The most distinctive residue of this site is the isoleucine that ends the target chain, which offers a binder both a greasy side chain and backbone atoms for hydrogen bonding. The target is a MoaD/ThiS family protein from a Candidatus Bathyarchaeota archaeon, possibly just one domain of it, and the binder is a helical miniprotein of 68 residues. All structures and binding effects here are computed, and none has been measured.

Target sequence: MSFLYVVGRGAFRMRIRVEFVGQLREATGCGQTIVDIEKDSSLLDLVRALAKSYGAKFEERVFVIGTANEIVEDLSILLNGRVIPRDKASSTELNDNDTVVLMPEVII

Starting binder: SSEKTNKMIIKLLEELSKIIKKSPEKISLKDRILFKETARAIFKKTKSQELKNKLKEFFYVQHKYLGV

Predicted starting complex, target first:
């Protein structure tokens, strides 16, 4: 791996820690993962990347059926321990090493 | 009066979350159940979105640090 590739990747990429709670652990087969995503990605971009990676079972639990941008009402999203309203997901920018929790309301 | 009550509950949840994060091993099983059931009851009854959001944050603290 060339030095230029490694430097360029690090400067334009970030790593986001994602925790899956409840039914999402079953849909993904894991409790947590690290996502490598482009710098300046939004919270919504992250959820879309996860849906692409984990497929239909994950997608149907996070997006309204027939959309790829409308987060379901009964999913709580926490960014670094704070709830982010679902209508703010597209305008919420992420930073390197942020922690995102996806928590279905049914666990309440 | 209702807003004042909600602010008091939010403050209590913040303080309880700090205690749980600092010393989770010192929280008895009885207290874990009490915290969970009391918080769930408030969540089901409240119409305050601010309090609902604080309760969602508290449920995550319980899940992460107390395993519930």
């Amino acid at each position: 791996m060339s030095f230029l590739y490694v430097v360029g990747r690090g400067a334009f990429r970030m790593r986001i820690r994602v925790e899956f709670v409840g039914q999402l652990r079953e849909a993904t087969g894991c409790g947590q993962t690290i996502v490598d995503i482009e710098k300046d990605s939004s919270l919504l971009d992250l959820v879309r990347a996860l849906a692409k990676s984990y497929g239909a079972k994950f997608e149907e639990r996070v997006f309204v059926i027939g959309t790829a941008n409308e987060i379901v009402e009964d999913l709580s999203i926490l960014l670094n321990g704070r709830v982010i309203p679902r209508d703010k997901a597209s305008s919420t920018e992420l930073n390197d090493n942020d922690t995102v929790v996806l928590m279905p309301e049914v666990i309440i | 009066s209702s807003e004042k009550t909600n602010k008091m509950i939010i403050k209590l949840l913040e303080e309880l979350s700090k205690i749980i994060k600092k010393s989770p091993e010192k929280i008895s099983l009885k207290d874990r159940i009490l915290f969970k059931e009391t918080a769930r009851a408030i969540f089901k009854k409240t119409k305050s979105q601010e309090l609902k959001n604080k309760l969602k944050e508290f449920f995550y603290v319980q899940h992460k640090y107390l395993g519930v």

That isoleucine is target Ile108, and the binder's second helix meets it with Arg40 and Phe43. The third helix runs past target Arg82 and Val83, in a loop, and over strands carrying Glu19, Val21, Leu78 and Val101. Each variant is built on and compared with the reference, meaning the best design so far. Substitutions are always in the binder.

The first variant combines Arg40→Val, Phe43→Leu and Tyr60→Met. Arg40 and Phe43 both lie against target Ile108, with Arg40 hydrogen-bonded to its backbone, while Tyr60 bonds to target Glu19 and covers Leu78 and Val101. In this variant, the predicted interaction with the target is greatly weakened, and no reliable binding mode emerges. The new side chains cannot make those hydrogen bonds, which may be the cause, but the blame cannot be divided among them.

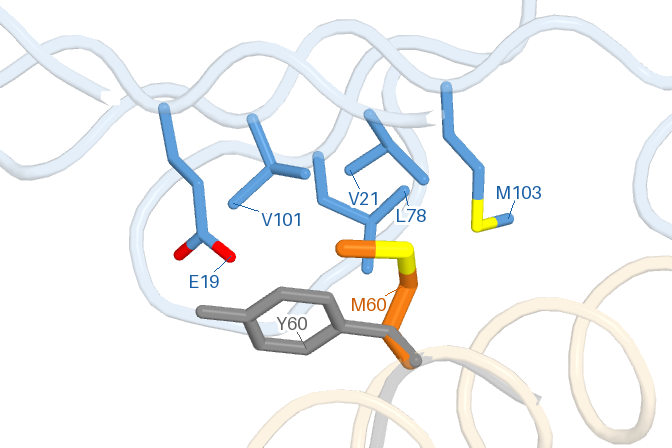
Tyr60→Met laid onto the reference pose near target Glu19, Leu78 and Val101, with the old side chain gray, the new one orange and target residues blue. Each close-up shows one of several predicted models, with close polar atoms joined by dashes; the text goes by what most predictions agree on, which may be fewer bonds.

Next come Lys56→Trp and Glu57→Leu, in the third helix. Both original residues touch target Val83, and Glu57 also bonds to its backbone and contacts Arg82. The predicted outcome is a large loss of binding, with the binder's placement left uncertain. Leucine cannot accept a hydrogen bond and tryptophan may be too bulky, so either could be responsible.

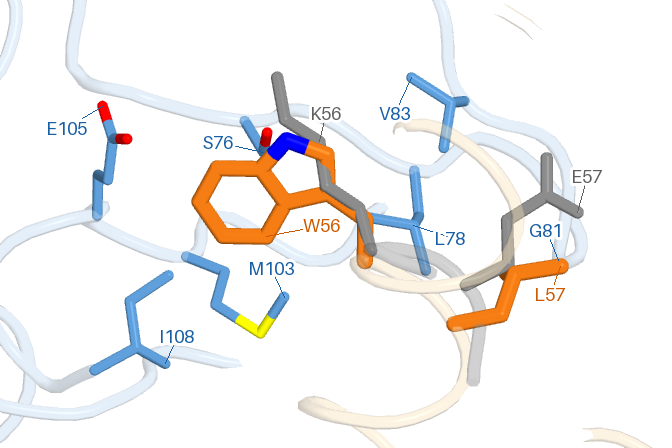
Lys56→Trp and Glu57→Leu, with target Ser76, Leu78, Val83 and Met103.

Glu57→Ala, on its own, removes the carboxylate that sits beside target Arg82 and bonds to the Val83 backbone. Modeling suggests that the binder loses affinity. Ala57 only grazes target Leu78, Gly81 and Val83. A methyl group presumably leaves this loop without a polar partner.

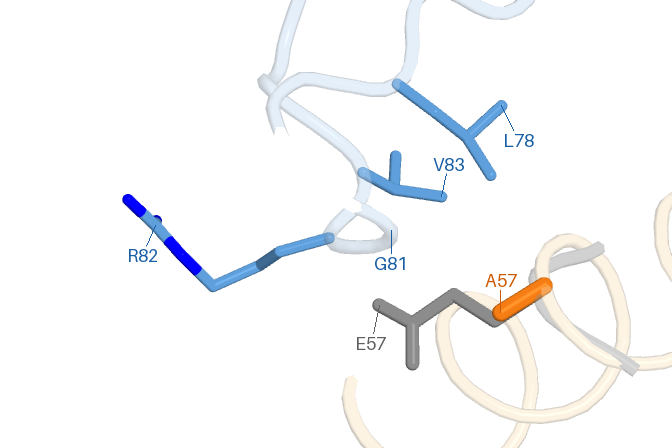
Glu57→Ala, with target Leu78, Gly81, Arg82 and Val83.

Arg40→Tyr, Lys56→Leu and Tyr60→Arg together alter the residues facing target Ile108, Val83 and the Glu19 patch, respectively. The modeled interaction is much weaker, and the complex has no dependable arrangement. Arginine might look like a good partner for Glu19, but it would be a poor cover for hydrophobic Leu78 and Val101. That is only one candidate explanation among three simultaneous changes.

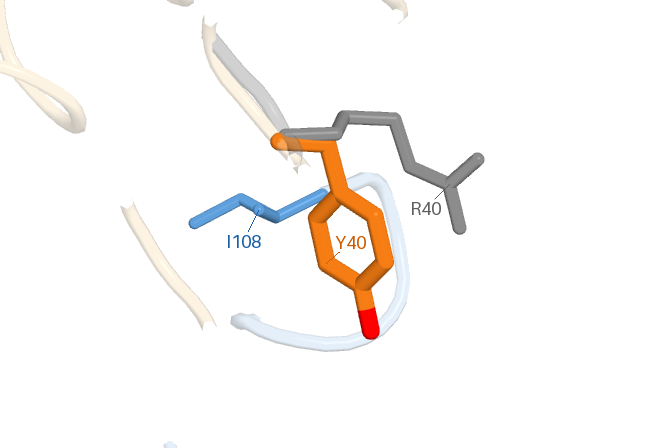
Arg40→Tyr laid onto the reference pose beside target Ile108.

Glu57→Asn puts a shorter, neutral amide in place of the acid that meets target Arg82 and Val83. The computed outcome is a severe loss of binding, with no trustworthy pose to inspect. Lost reach and lost charge are plausible causes. Since alanine costs less, a short polar group may carry an extra penalty, perhaps from being poorly satisfied at the interface.

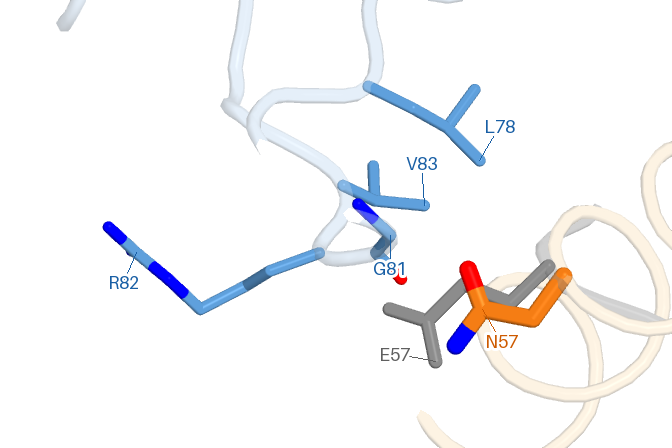
Glu57→Asn, with target Gly81, Arg82 and Val83.

Tyr60→Asp replaces the ring that covers target Leu78 and Val101 and bonds to Glu19. Modeling suggests that the binder loses much of its affinity and no longer settles in a definite position. Aspartate probably fails in two ways, leaving the hydrophobic patch bare and bringing negative charge toward Glu19.

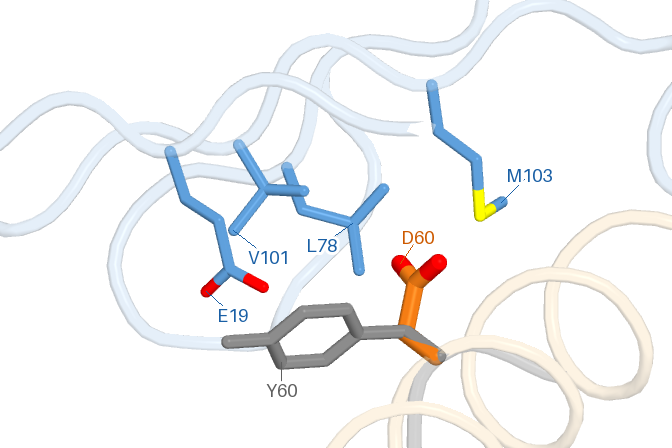
Tyr60→Asp laid onto the reference pose near target Glu19, Leu78 and Val101.

Glu57→Gln with Tyr60→Thr changes both the partner of the target's Arg82 and Val83 loop and the ring beside Glu19. The predicted interaction is sharply weakened, and the docking is unresolved. Glutamine keeps the length without the charge, and threonine keeps a hydroxyl without the reach. Either shortfall could matter, so this is no clean test of glutamine.

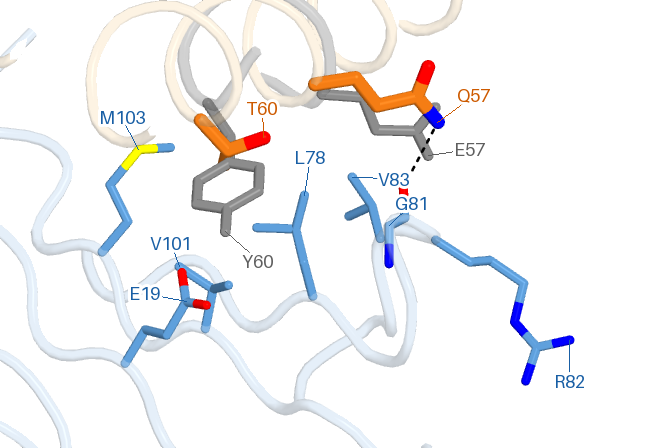
Glu57→Gln and Tyr60→Thr, with target Glu19, Leu78, Arg82 and Val83.

His63→Arg changes a residue near the end of the third helix that rests on target Val21. The predicted outcome is no real change in binding. Arg63 also rests on Val21, and binder Glu57 picks up a contact with target Gly81. Apparently either side chain can supply this modest contact. The reference keeps histidine.

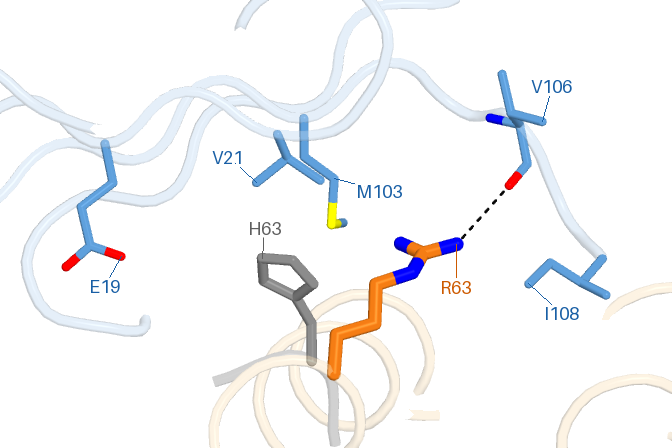
His63→Arg, with target Glu19, Val21 and Met103.

Lys56→Leu, now alone, removes the charge from a side chain lying against target Val83. Modeling suggests that the binder retains its affinity. Leu56 keeps Val83 and adds target Met103, so an aliphatic chain seems able to stand in for lysine's hydrocarbon stem. The substitution is not carried forward.

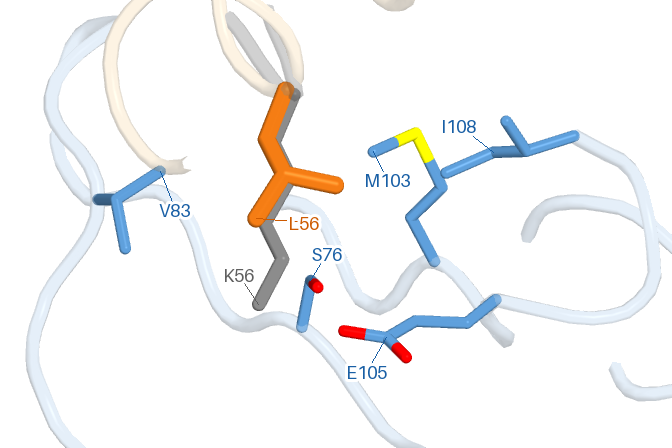
Lys56→Leu, with target Ser76, Val83 and Met103.

Phe59→Tyr adds a hydroxyl to a third-helix ring that touches target Ile108. In this variant, the predicted interaction is strengthened. Tyr59 reaches target Met103 and Ile107 as well as Ile108. Binder Lys56 gains a hydrogen bond to target Ser76 and a contact with Ile108, while binder Glu57 meets Gly81. No hydrogen bond appears for the new hydroxyl, so the benefit may come from a snugger overall seating. This variant becomes the reference.

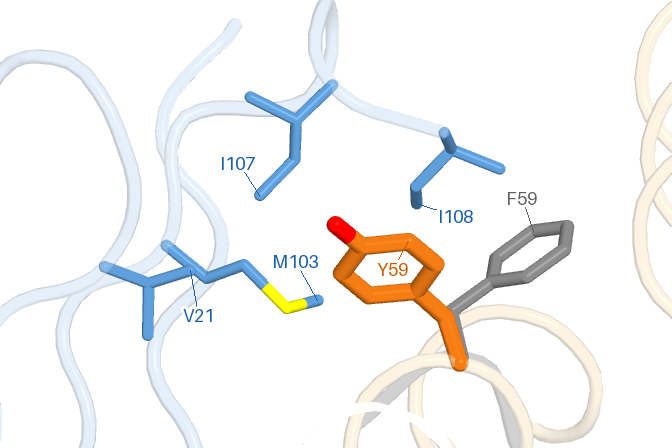
Phe59→Tyr, with target Met103, Ile107 and Ile108.

Lys56→Asn shortens a residue that now bonds to target Ser76 and touches Val83, Glu105 and Ile108. The predicted outcome is a large loss of binding. Asn56 contacts only target Met103. Binder Arg40 and Tyr59 slip off Ile108 and Glu57 leaves Gly81, while binder Phe43 and Tyr59 find target Ile107 and Val106, respectively. Given that leucine was tolerated, the likely problem is a small polar group where hydrocarbon is needed.

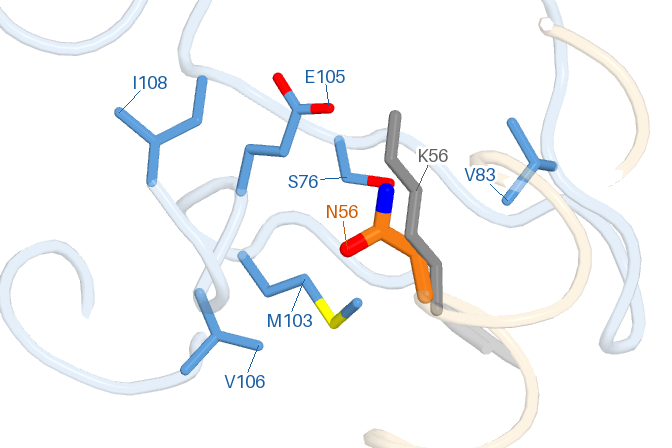
Lys56→Asn, with target Ser76, Val83, Met103 and Ile108.

Tyr59→Leu exchanges the ring spanning target Met103, Ile107 and Ile108 for a smaller aliphatic group. Modeling suggests that the binder loses affinity. Leu59 holds only Ile108, and binder Lys56 loses its own contact there, although binder Tyr60 gains Met103. Reduced coverage of the target's C-terminal end may contribute in this setting. Tyr59 stays in the reference.

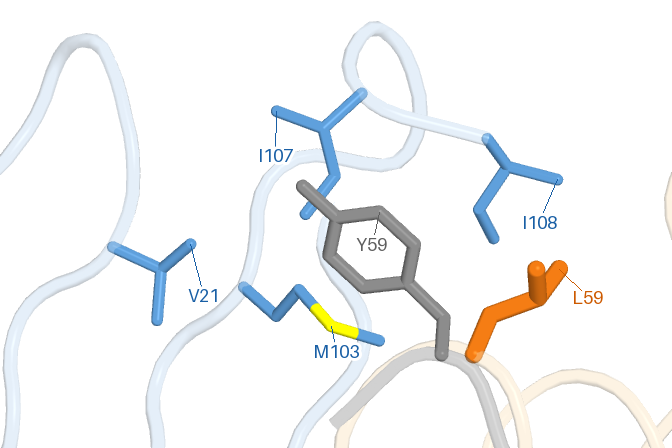
Tyr59→Leu, with target Met103, Ile107 and Ile108.

Arg40→Trp, Lys56→Trp and Tyr60→Ser replace the hydrogen-bond partners of target Ile108, Ser76 and Glu19, respectively. The modeled interaction is drastically weakened, and no convincing complex forms. Crowding by the tryptophans and a gap left by serine are both plausible, but their effects cannot be separated.

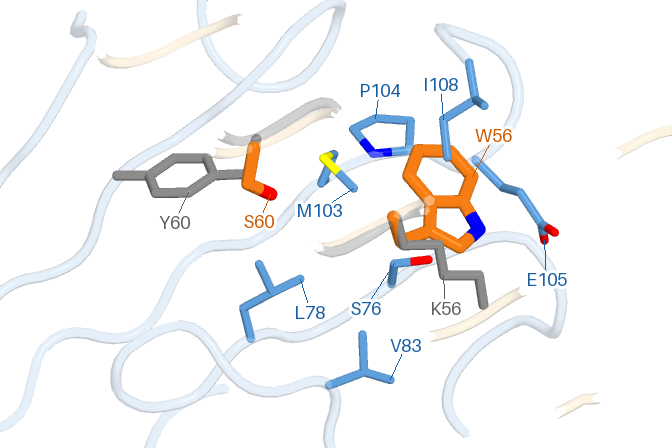
Lys56→Trp and Tyr60→Ser laid onto the reference pose near target Ser76, Leu78, Val83 and Met103.

The next variant pairs Phe43→Tyr with Lys54→Arg. Phe43 lies against target Glu105 and Ile108, and Lys54 sits near the like-charged target Arg82. The predicted outcome is a gain in binding. Tyr43 keeps the ring's contacts and adds a hydrogen bond to Glu105, Arg54 remains a positive charge near Arg82, and binder Glu57 loses its Gly81 contact. The new bond is an appealing explanation, though neither substitution is tested alone. Both enter the reference.

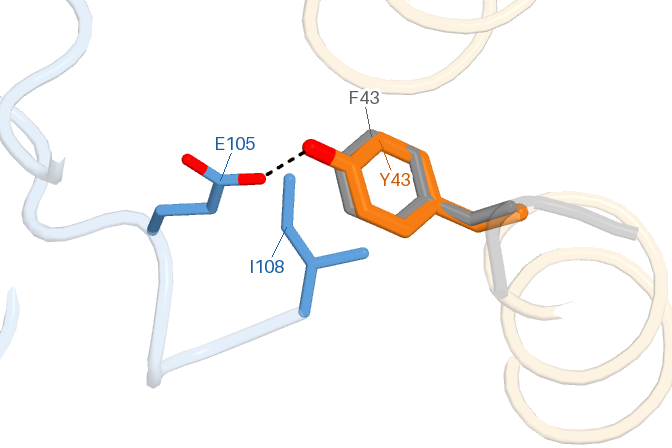
Phe43→Tyr, with target Glu105 and Ile108.

Glu57→Asp keeps the charge but removes a methylene from a residue that, in this reference, forms a salt bridge with target Arg82, touches Val83 and bonds to its backbone. Modeling suggests that the binder loses a great deal of affinity. Asp57 still touches Arg82 and keeps the backbone bond, but the salt bridge and the packing against Val83 are gone. Binder Tyr43 also loses its packing against target Glu105, while Tyr60 gains Met103. Charge alone seems insufficient without glutamate's reach.

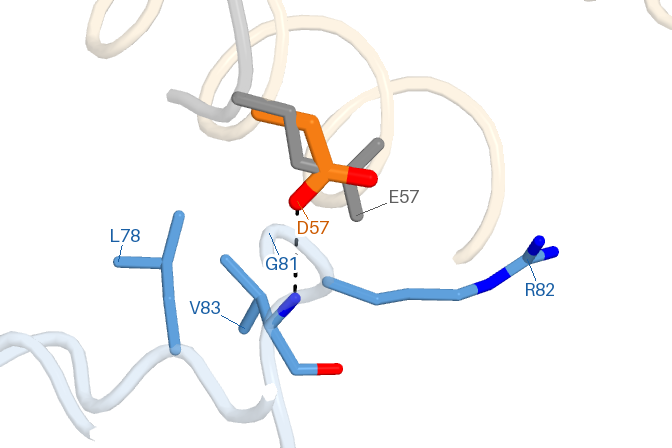
Glu57→Asp, with target Gly81, Arg82 and Val83.

Glu15→Asp, Lys56→Ile and Tyr59→Ile arrive together. Glu15, in the first helix, has no lasting target contact. Lys56 bonds to target Ser76 and touches Val83 and Ile108, and Tyr59 covers Met103, Ile107 and Ile108. In this variant, the predicted interaction is strengthened. Asp15 stays clear of the target, Ile56 lies on Val83, Ile59 lies on Ile108, and binder Tyr60 gains Met103.

The contacts do not explain the gain, particularly as leucine at 59 gave a similar pattern and fared worse. The isoleucines may fit well as a pair, but no single substitution can be credited. All three are carried forward, so neither the Ser76 bond nor a ring at 59 appears essential.

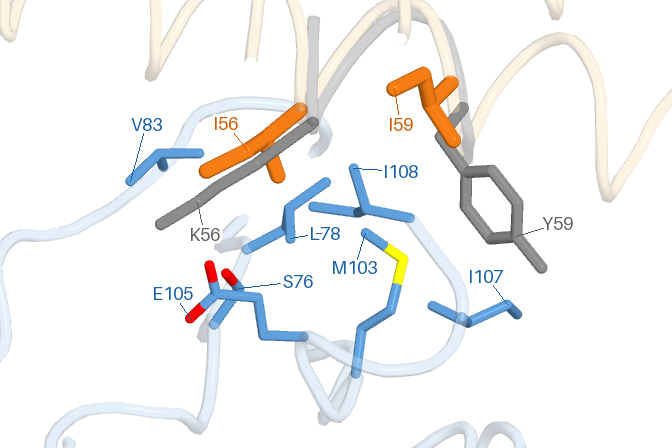
Lys56→Ile and Tyr59→Ile, with target Ser76, Val83, Met103 and Ile108.

Leu13→Ala trims a first-helix residue that makes no persistent contact with the target. The predicted outcome is a gain in binding. Ala13 makes none either, but the bond from binder Arg40 to the target's Ile108 backbone, which had lapsed in the reference, returns. The effect is presumably indirect, perhaps through how the binder's helices settle together. This variant becomes the reference.

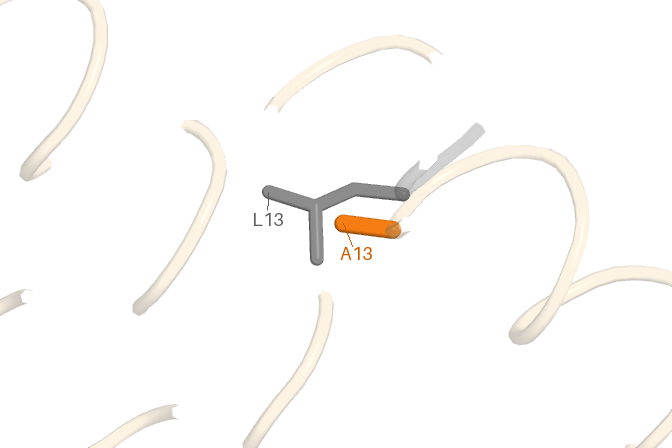
Leu13→Ala, with no target residue close enough to be drawn.

Ile56→Phe puts an aromatic ring where isoleucine nestles against target Ser76 and Val83. Modeling suggests that the binder loses much of its affinity. Phe56 keeps those neighbors and adds target Leu78, Met103 and Ile108, while binder Glu57 touches Gly81. More contact evidently need not mean a better fit. The ring may be too large to seat comfortably, which would also be consistent with the poor showing of both Trp56 variants. Ile56 stays.

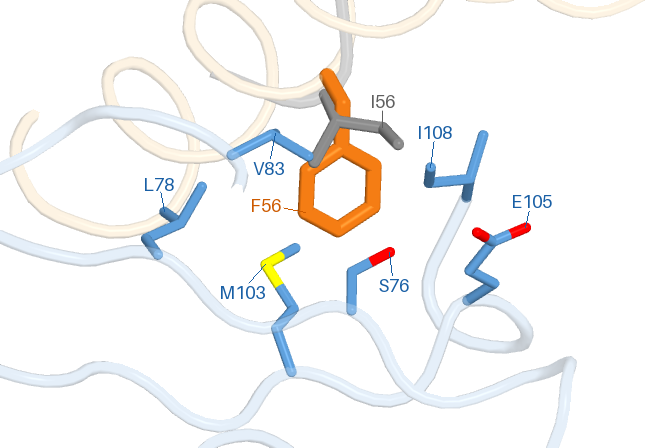
Ile56→Phe, with target Ser76, Leu78, Val83, Met103 and Ile108.

The best design overall is therefore the Leu13→Ala variant. Relative to the start, it carries Leu13→Ala, Glu15→Asp, Phe43→Tyr, Lys54→Arg, Lys56→Ile and Phe59→Ile. Its predicted binding is far better, and its interface is modeled with confidence.

Final binder: SSEKTNKMIIKLAEDLSKIIKKSPEKISLKDRILFKETARAIYKKTKSQELKNRLIEFIYVQHKYLGV

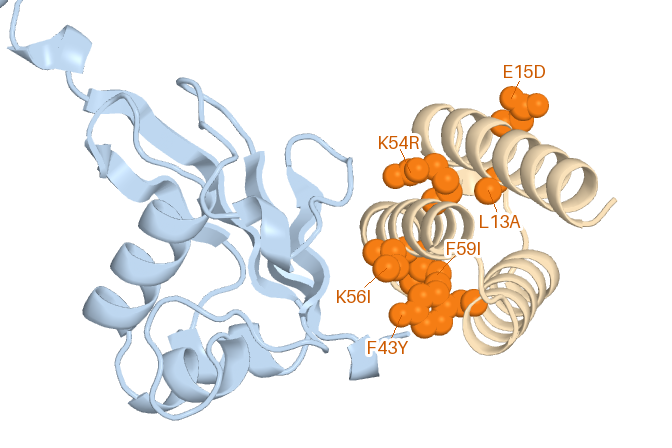
The whole final complex, with the target pale blue, the binder pale orange and the side chains that differ from the start as orange spheres.

For this target, the predictions favor hydrophobic coverage bordered by well-placed polar groups. The clearest preference is for glutamate at binder position 57, long enough to pair with target Arg82 while bonding to the Val83 backbone. At 60, they favor tyrosine, whose ring covers target Leu78, Val101 and Met103 while its hydroxyl bonds to Glu19. Binder Lys64 adds a salt bridge to that same glutamate in the final model.

Around target Ile108, the favored arrangement is Arg40 bonding to the backbone, Tyr43 lying alongside and bonding to Glu105, and Ile59 against the side chain. The evidence for those three comes from combined substitutions, and the best choice at 59 seems to depend on its neighbors. Position 56 suits a medium-sized aliphatic side chain, or lysine's stem, against target Val83, while 63 accepts histidine or arginine over Val21.

The predictions argue against shortening Glu57, replacing Tyr60 with a small or acidic residue, and putting either a short polar group or a bulky ring at 56.